The binder covered an exposed strand of a BrnT family toxin from Gammaproteobacteria, together with a neighboring helix and nearby loops carrying acidic side chains. All structures and binding outcomes described here were computed, not measured.

Target sequence: MPISYDENKRLANIEKHGIDFIGSQVIFDNPMITQVDGRVYYGEERLQSYGILGNRVVFMVWTDREKPHIISIRPTDKQETAKFIKAIYG

Starting binder: MTVELVGPDGPLPRLLIRDEDGEIVLIFSFILESPEQAARFRALRPKILAEFAEAAARGERRKMARLYDKYRAEIYPQ

In silico complex, binder last:
Amino acid sequence: MPISYDENKRLANIEKHGIDFIGSQVIFDNPMITQVDGRVYYGEERLQSYGILGNRVVFMVWTDREKPHIISIRPTDKQETAKFIKAIYG
Amino acid sequence: MTVELVGPDGPLPRLLIRDEDGEIVLIFSFILESPEQAARFRALRPKILAEFAEAAARGERRKMARLYDKYRAEIYPQ
Repeated sequence: MPISYDENKRLANIEKHGIDFIGSQVIFDNPMITQVDGRVYYGEERLQSYGILGNRVVFMVWTDREKPHIISIRPTDKQETAKFIKAIYG
Repeated sequence: MTVELVGPDGPLPRLLIRDEDGEIVLIFSFILESPEQAARFRALRPKILAEFAEAAARGERRKMARLYDKYRAEIYPQ
């Protein structure tokens, strides 16, 4: 498995957002835009990335340990989706 | 912008693109699911790094996206 995760976080993410971390590694098979805010990760480098999962843009919180460690994945709204497309292709 | 390769010998090498403040702004990754894909990535790695570093130094985001598509096609052929 090229990614890791906490099983409890995986189950919570399915319940809250309908997105399973299993199979989400394909987000790394497309470009990712990372937003960095020093106040959102303390003592551990947390990354906040927009990327593509299937046919939709998602927002992923993760840390880059030995391999990527997924914390949460949610869908994006229209404004976030447009911003992602502009930043990559625009 | 600068380029850093993380996990170069693992199943998910990641090109981290950093701005002048050192913050990650873009990431381009390769999922290596077979020994053949890993061998292709390893062979291409110096050229990938050189071309991404050149595009990043010039701030050429669209060129980096095109380079990514090019190397994905070489690593994951039909």

In the starting design, the first baseline, binder Val25 and Ile27 paired backbone to backbone with target Thr34 and Met32, while the binder's second helix lay against target Asp29, Asn30 and Pro31.

The first variant was Ile27→Thr/Tyr68→Arg. The Ile27 side chain had rested on target Met32 and Trp62, and Tyr68 had hydrogen-bonded to the target backbone from Phe28 to Asn30. Predicted affinity was far lower, and no reliable binding mode emerged. Losing either the nonpolar packing or the tyrosine's bonds could have been responsible.

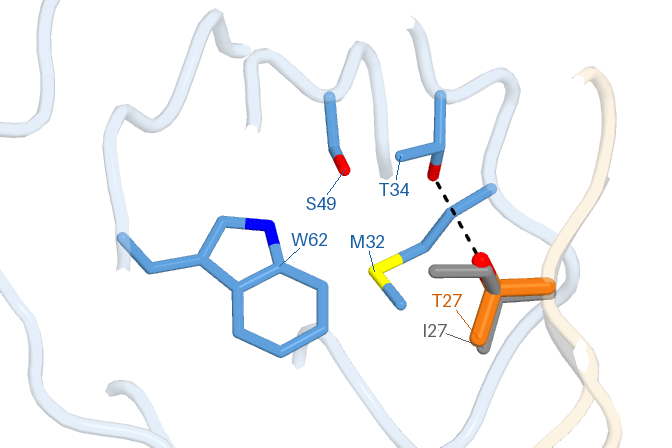
Ile27→Thr, with the old side chain gray, the new one orange and target residues, including Met32 and Trp62, blue. Dashes in these pictures mark polar contacts in a single prediction; the description keeps to bonds found in a majority of the models.

In Arg14→Leu/Val25→Ala, the arginine, on the binder's second strand, had formed a salt bridge with target Asp64 and touched Pro68; the valine, on the third, had paired with Thr34. The pair was computed to be strongly unfavorable. The binder adopted a different pose, with Leu14 against target Ile85 and Tyr89 and Ala25 making no lasting contact. The salt bridge may have helped set the original orientation.

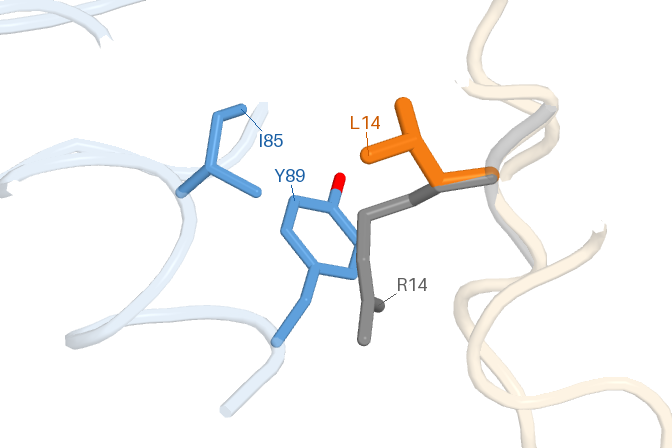
Arg14→Leu near target Ile85 and Tyr89, with the old binder superposed on the new pose.

Leu12→Ala/Glu23→Ile altered two binder loops. Leu12 had nestled among target Pro2, Phe28 and Pro68, and Glu23 had touched Val36. These changes were predicted to destabilize the complex severely, and the binder could not be placed with confidence. Alanine was probably too small for that nonpolar patch, although Ile23 may have contributed.

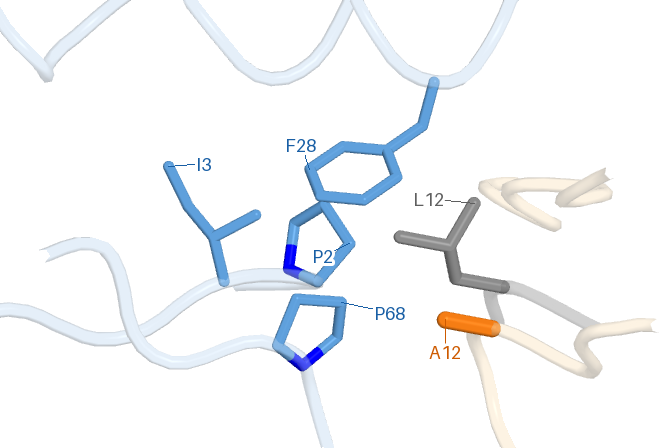
Leu12→Ala among target Pro2, Phe28 and Pro68.

Val25→Ala/Ile31→Val trimmed the strand residue paired with target Thr34 and a loop residue lying on target Gln25 and Asp29. Predicted affinity was much lower. Ala25 kept the backbone bond, Val31 met target Phe28 and Asp29, and binder Glu23 left target Val36. These small shifts hardly explained the loss, though alanine's weaker preference for strands might have mattered.

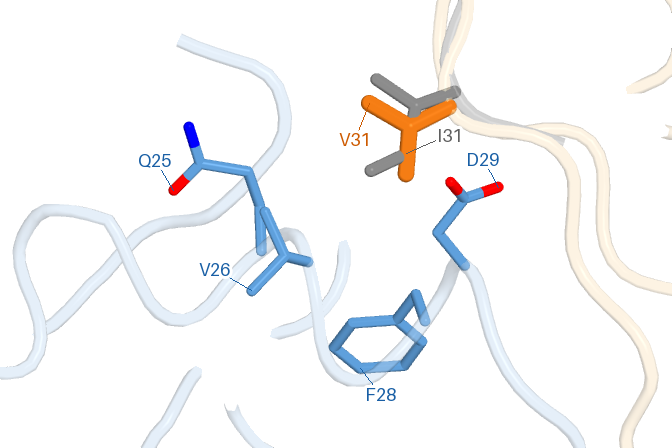
Ile31→Val beside target Gln25, Phe28 and Asp29.

Arg14→Leu/Arg61→Trp replaced the partner of target Asp64 and a second-helix arginine that only grazed target Ala87. The result was computed to be highly unfavorable, with no dependable pose. Leucine could not supply the salt bridge, a plausible cause, but the tryptophan's effect could not be separated.

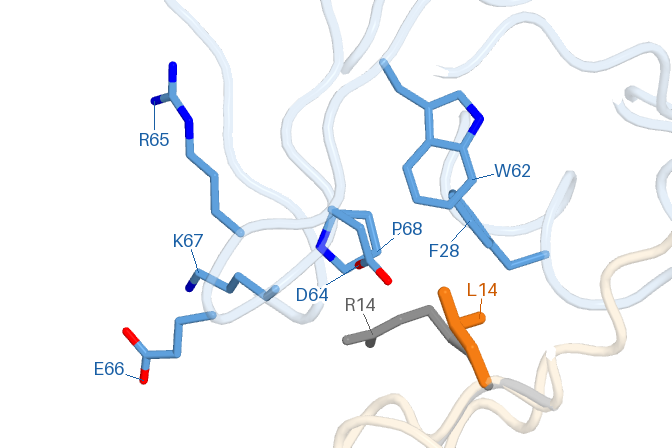
Arg14→Leu near target Asp64 and Pro68, with the variant superposed on the earlier pose.

Next came Ser29→Tyr/Tyr76→Lys. Ser29, on the pairing strand, had sat against target Phe28, while Tyr76 had brushed Asp29. Predicted affinity fell sharply, and the model found no convincing arrangement. Perhaps an aromatic ring did not fit where the serine had been.

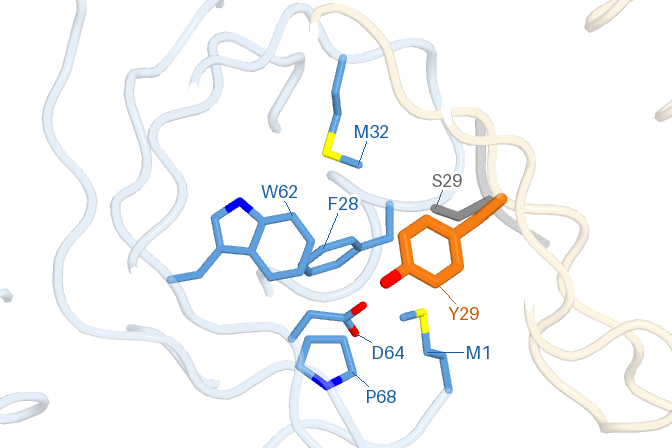
Ser29→Tyr near target Phe28, Met32 and Trp62.

Gly7→Arg/Arg62→Gln changed a loop glycine with no steady partner and a helix arginine that skimmed target Ile88, Tyr89 and Gly90. This variant was predicted to stabilize the complex and became the baseline. Arg7 formed a salt bridge with target Glu66 and bonded to the Arg65 backbone, which binder Arg14 now also reached, while Gln62 settled against target Tyr89. Added positive charge likely suited that loop's acidic side chains, though either change could have brought the gain.

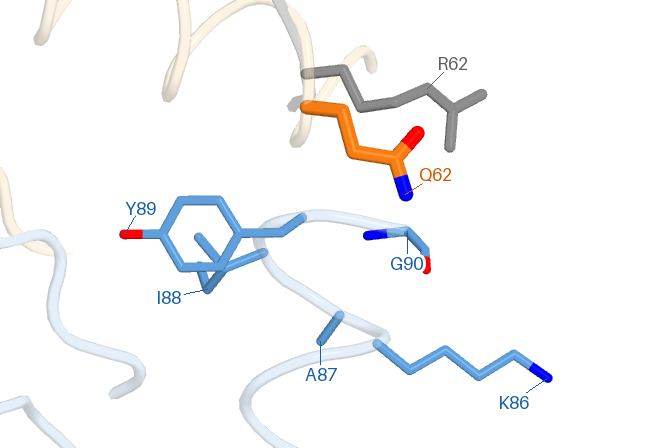
Arg62→Gln beside target Lys86 through Gly90.

Ile24→Tyr/Gln62→Asn acted on a loop residue touching target Thr34 and on the new glutamine against Tyr89. Predicted affinity was essentially unchanged, so the baseline stayed. Tyr24 spread across target Ile33, Thr34, Gln35 and Tyr50, and Asn62 bonded to the Tyr89 backbone. The wider footprint brought no computed advantage, for reasons the contacts did not reveal.

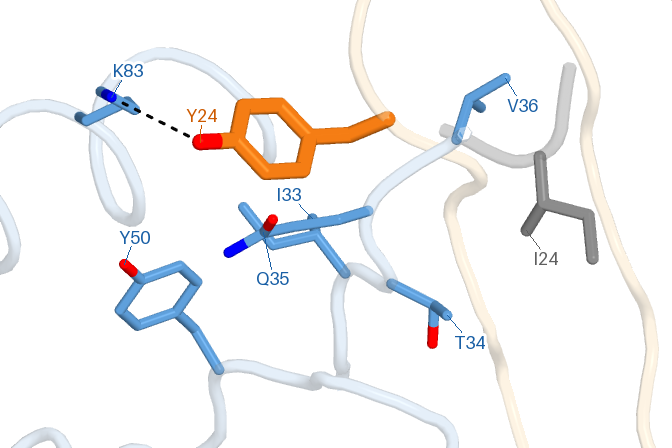
Ile24→Tyr near target Ile33, Gln35 and Tyr50, with the old binder superposed on the new pose.

Arg72→Glu/Tyr76→Ile concerned target Asp29, which Arg72 had held by a salt bridge and a bond to its backbone, and which Tyr76 had lightly touched. The changes were computed to be unfavorable. Glu72 put a negative charge beside Asp29, and Ile76 made no steady contact. Trading attraction for repulsion was the likeliest cause.

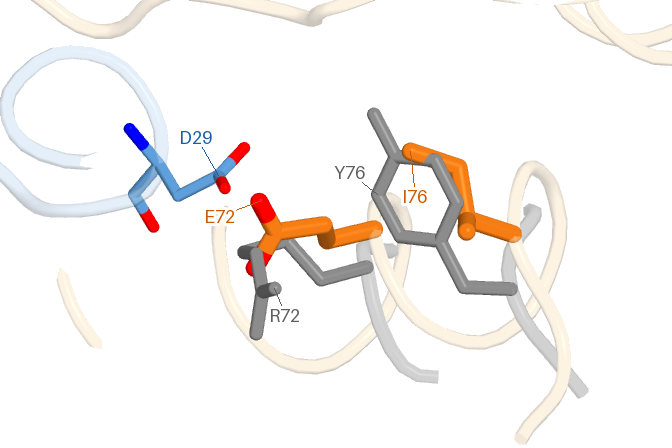
Arg72→Glu/Tyr76→Ile around target Asp29.

In Arg14→Met/Leu26→Lys, the arginine had engaged target Asp64, Arg65 and Pro68, and the leucine had lain on Ile33. Predicted affinity was far lower, with no trustworthy pose. Methionine kept much of arginine's length without its charge, and lysine brought charge to a nonpolar contact; either could have been costly.

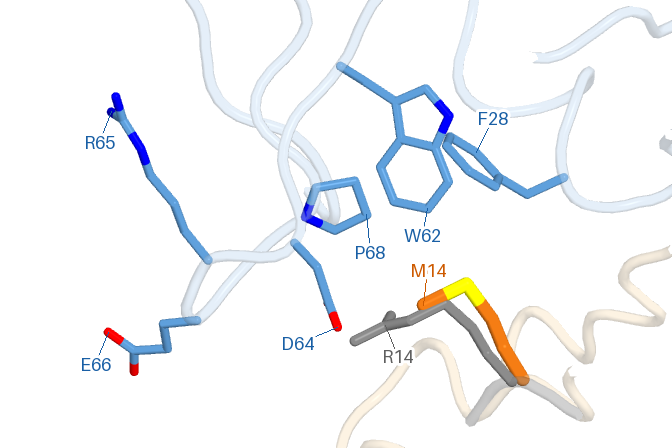
Arg14→Met near target Asp64, Arg65 and Pro68.

Leu12→Met/Arg61→Ile exchanged the leucine among target Pro2, Phe28 and Pro68 and the arginine just within reach of Ala87. The pair was computed to be favorable and joined Arg7 and Gln62 in the baseline. Met12 kept the same partners, and Ile61 packed against target Ile88. Binder Arg7 also gained a salt bridge to target Asp64, and binder Gln62 a bond to the target Lys86 backbone. Better nonpolar fit at either site may have helped seat these polar groups.

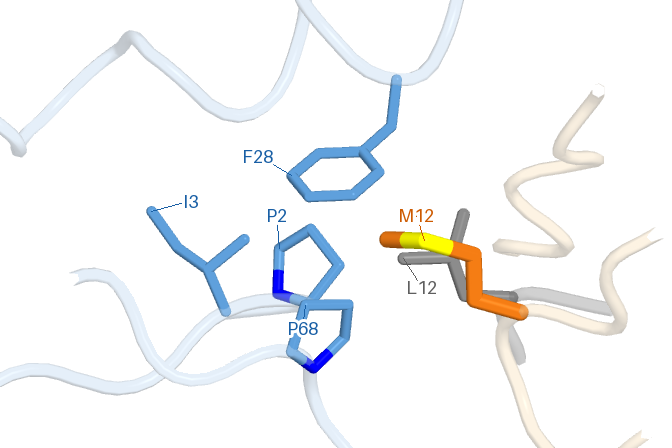
Leu12→Met among target Pro2, Phe28 and Pro68.

Tyr68→His/Pro77→Ala followed. Tyr68 had bonded to the backbone of target Phe28 and Asp29 and covered Asp29 through Pro31; Pro77 had no regular partner. The variant was computed to be about neutral and was not kept. His68 touched only target Asn30, but binder Tyr76 gained a hydrogen bond to target Asp29, possibly compensating.

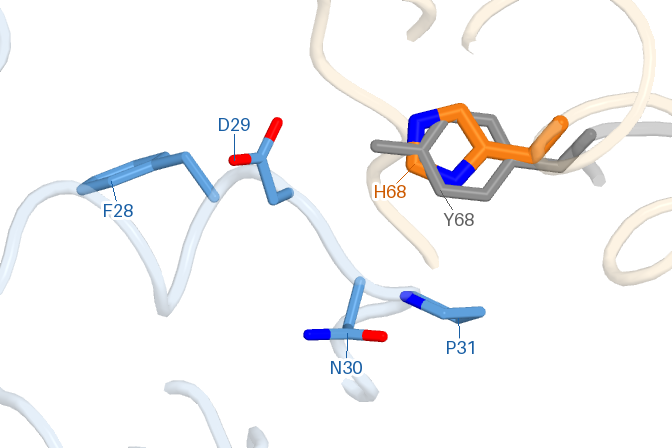
Tyr68→His beside target Phe28 through Pro31.

Ile61→Gly/Ala65→Ile moved bulk along the second helix, where Ile61 had contacted target Ile88 and Ala65 had scarcely reached Pro31 and Ile88. Predicted affinity was lower. Ile65 took over the Ile88 contact, but Gly61 had no stable partner, and binder Arg7 and Gln62 lost their bonds to the backbone of target Arg65 and Lys86. Glycine may have loosened the helix, or Ile65 may have crowded the interface.

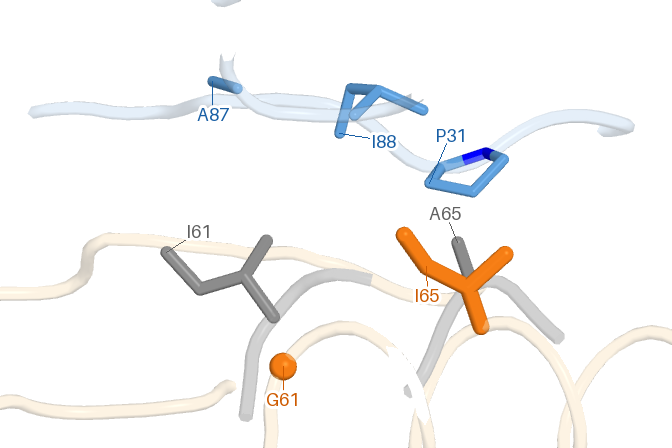
Ile61→Gly/Ala65→Ile near target Pro31, Ala87 and Ile88.

Ser29→Val/Ala65→Val enlarged the serine on target Phe28 and the same lightly engaged alanine. This was predicted to destabilize the complex. Val29 stayed on Phe28 and Val65 met target Pro31 and Ile88, but binder Ile61 lost Ile88 and binder Arg72 lost its bond to the target Asp29 backbone. The branched side chains may have displaced neighboring contacts.

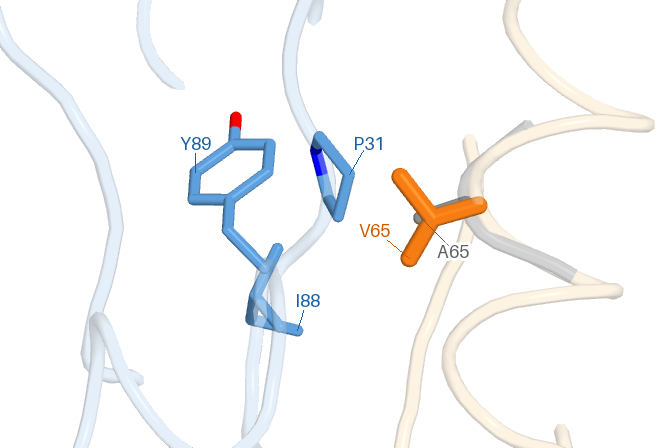
Ala65→Val near target Pro31, Ile88 and Tyr89.

Arg14→Val/Gln62→Arg replaced the arginine bridging to target Asp64 and the glutamine bonded to the backbone of target Lys86 and Ala87. The combination was computed to be very unfavorable. Val14 made no persistent contact, Arg62 touched only target Gly90, and binder Arg7 lost its bonds to the backbone of target Asp64 and Arg65. Arg7 apparently could not stand in for Arg14, though losing Gln62 may also have counted.

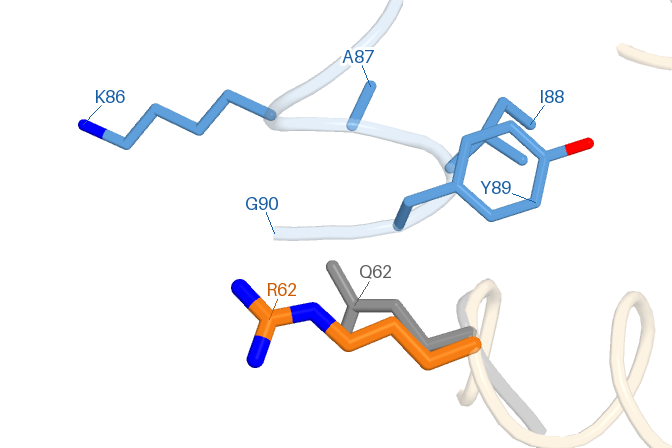
Gln62→Arg beside target Lys86 through Gly90.

Ile24→Leu/Pro77→Ala changed the loop residue on target Thr34 and the uninvolved proline. Predicted affinity was about the same, and the baseline was retained. Leu24 reached target Val36 as well as Thr34, while at target Asp29 binder Tyr76 gained a hydrogen bond and Tyr68 lost one, plausibly an even trade.

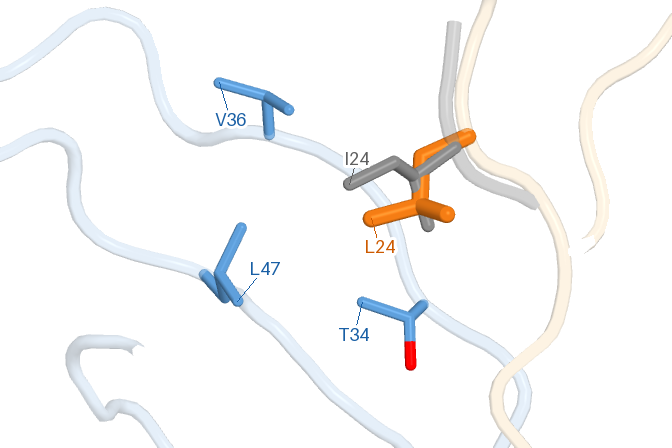
Ile24→Leu near target Thr34, Val36 and Leu47.

The best design carried Gly7→Arg/Leu12→Met/Arg61→Ile/Arg62→Gln, with a confidently modelled interface and far higher predicted affinity than the start.

Final binder: MTVELVRPDGPMPRLLIRDEDGEIVLIFSFILESPEQAARFRALRPKILAEFAEAAARGEIQKMARLYDKYRAEIYPQ

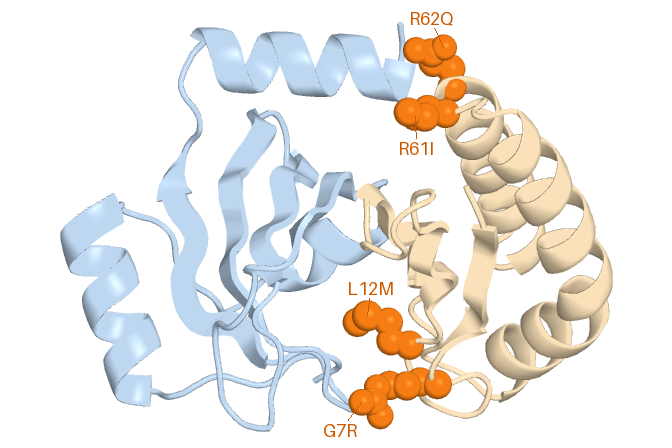
The final complex, with the target pale blue, the binder pale orange and side chains that differ from the start as orange spheres.

The predictions favored a binder strand paired through Val25 and Ile27 with target Thr34 and Met32, with nonpolar side chains at 26 and 27 covering target Ile33 and Trp62. Around it they favored arginines at binder positions 7 and 14 facing target Asp64 through Glu66, and another at 72 facing Asp29. The preferred design also had a sizeable nonpolar residue at 12 by target Phe28, isoleucine at 61 on target Ile88, and a neutral amide at 62 for the target's C-terminal backbone. Binder position 24 accepted leucine or tyrosine, and 68 accepted histidine. Because changes came in pairs, these assignments remained inferences. The things to avoid, as computed, were removing Arg14, placing an acid at 72 or a charge at 26, shrinking 12, 25 or 61 to alanine or glycine, and adding bulk at 29 or 65.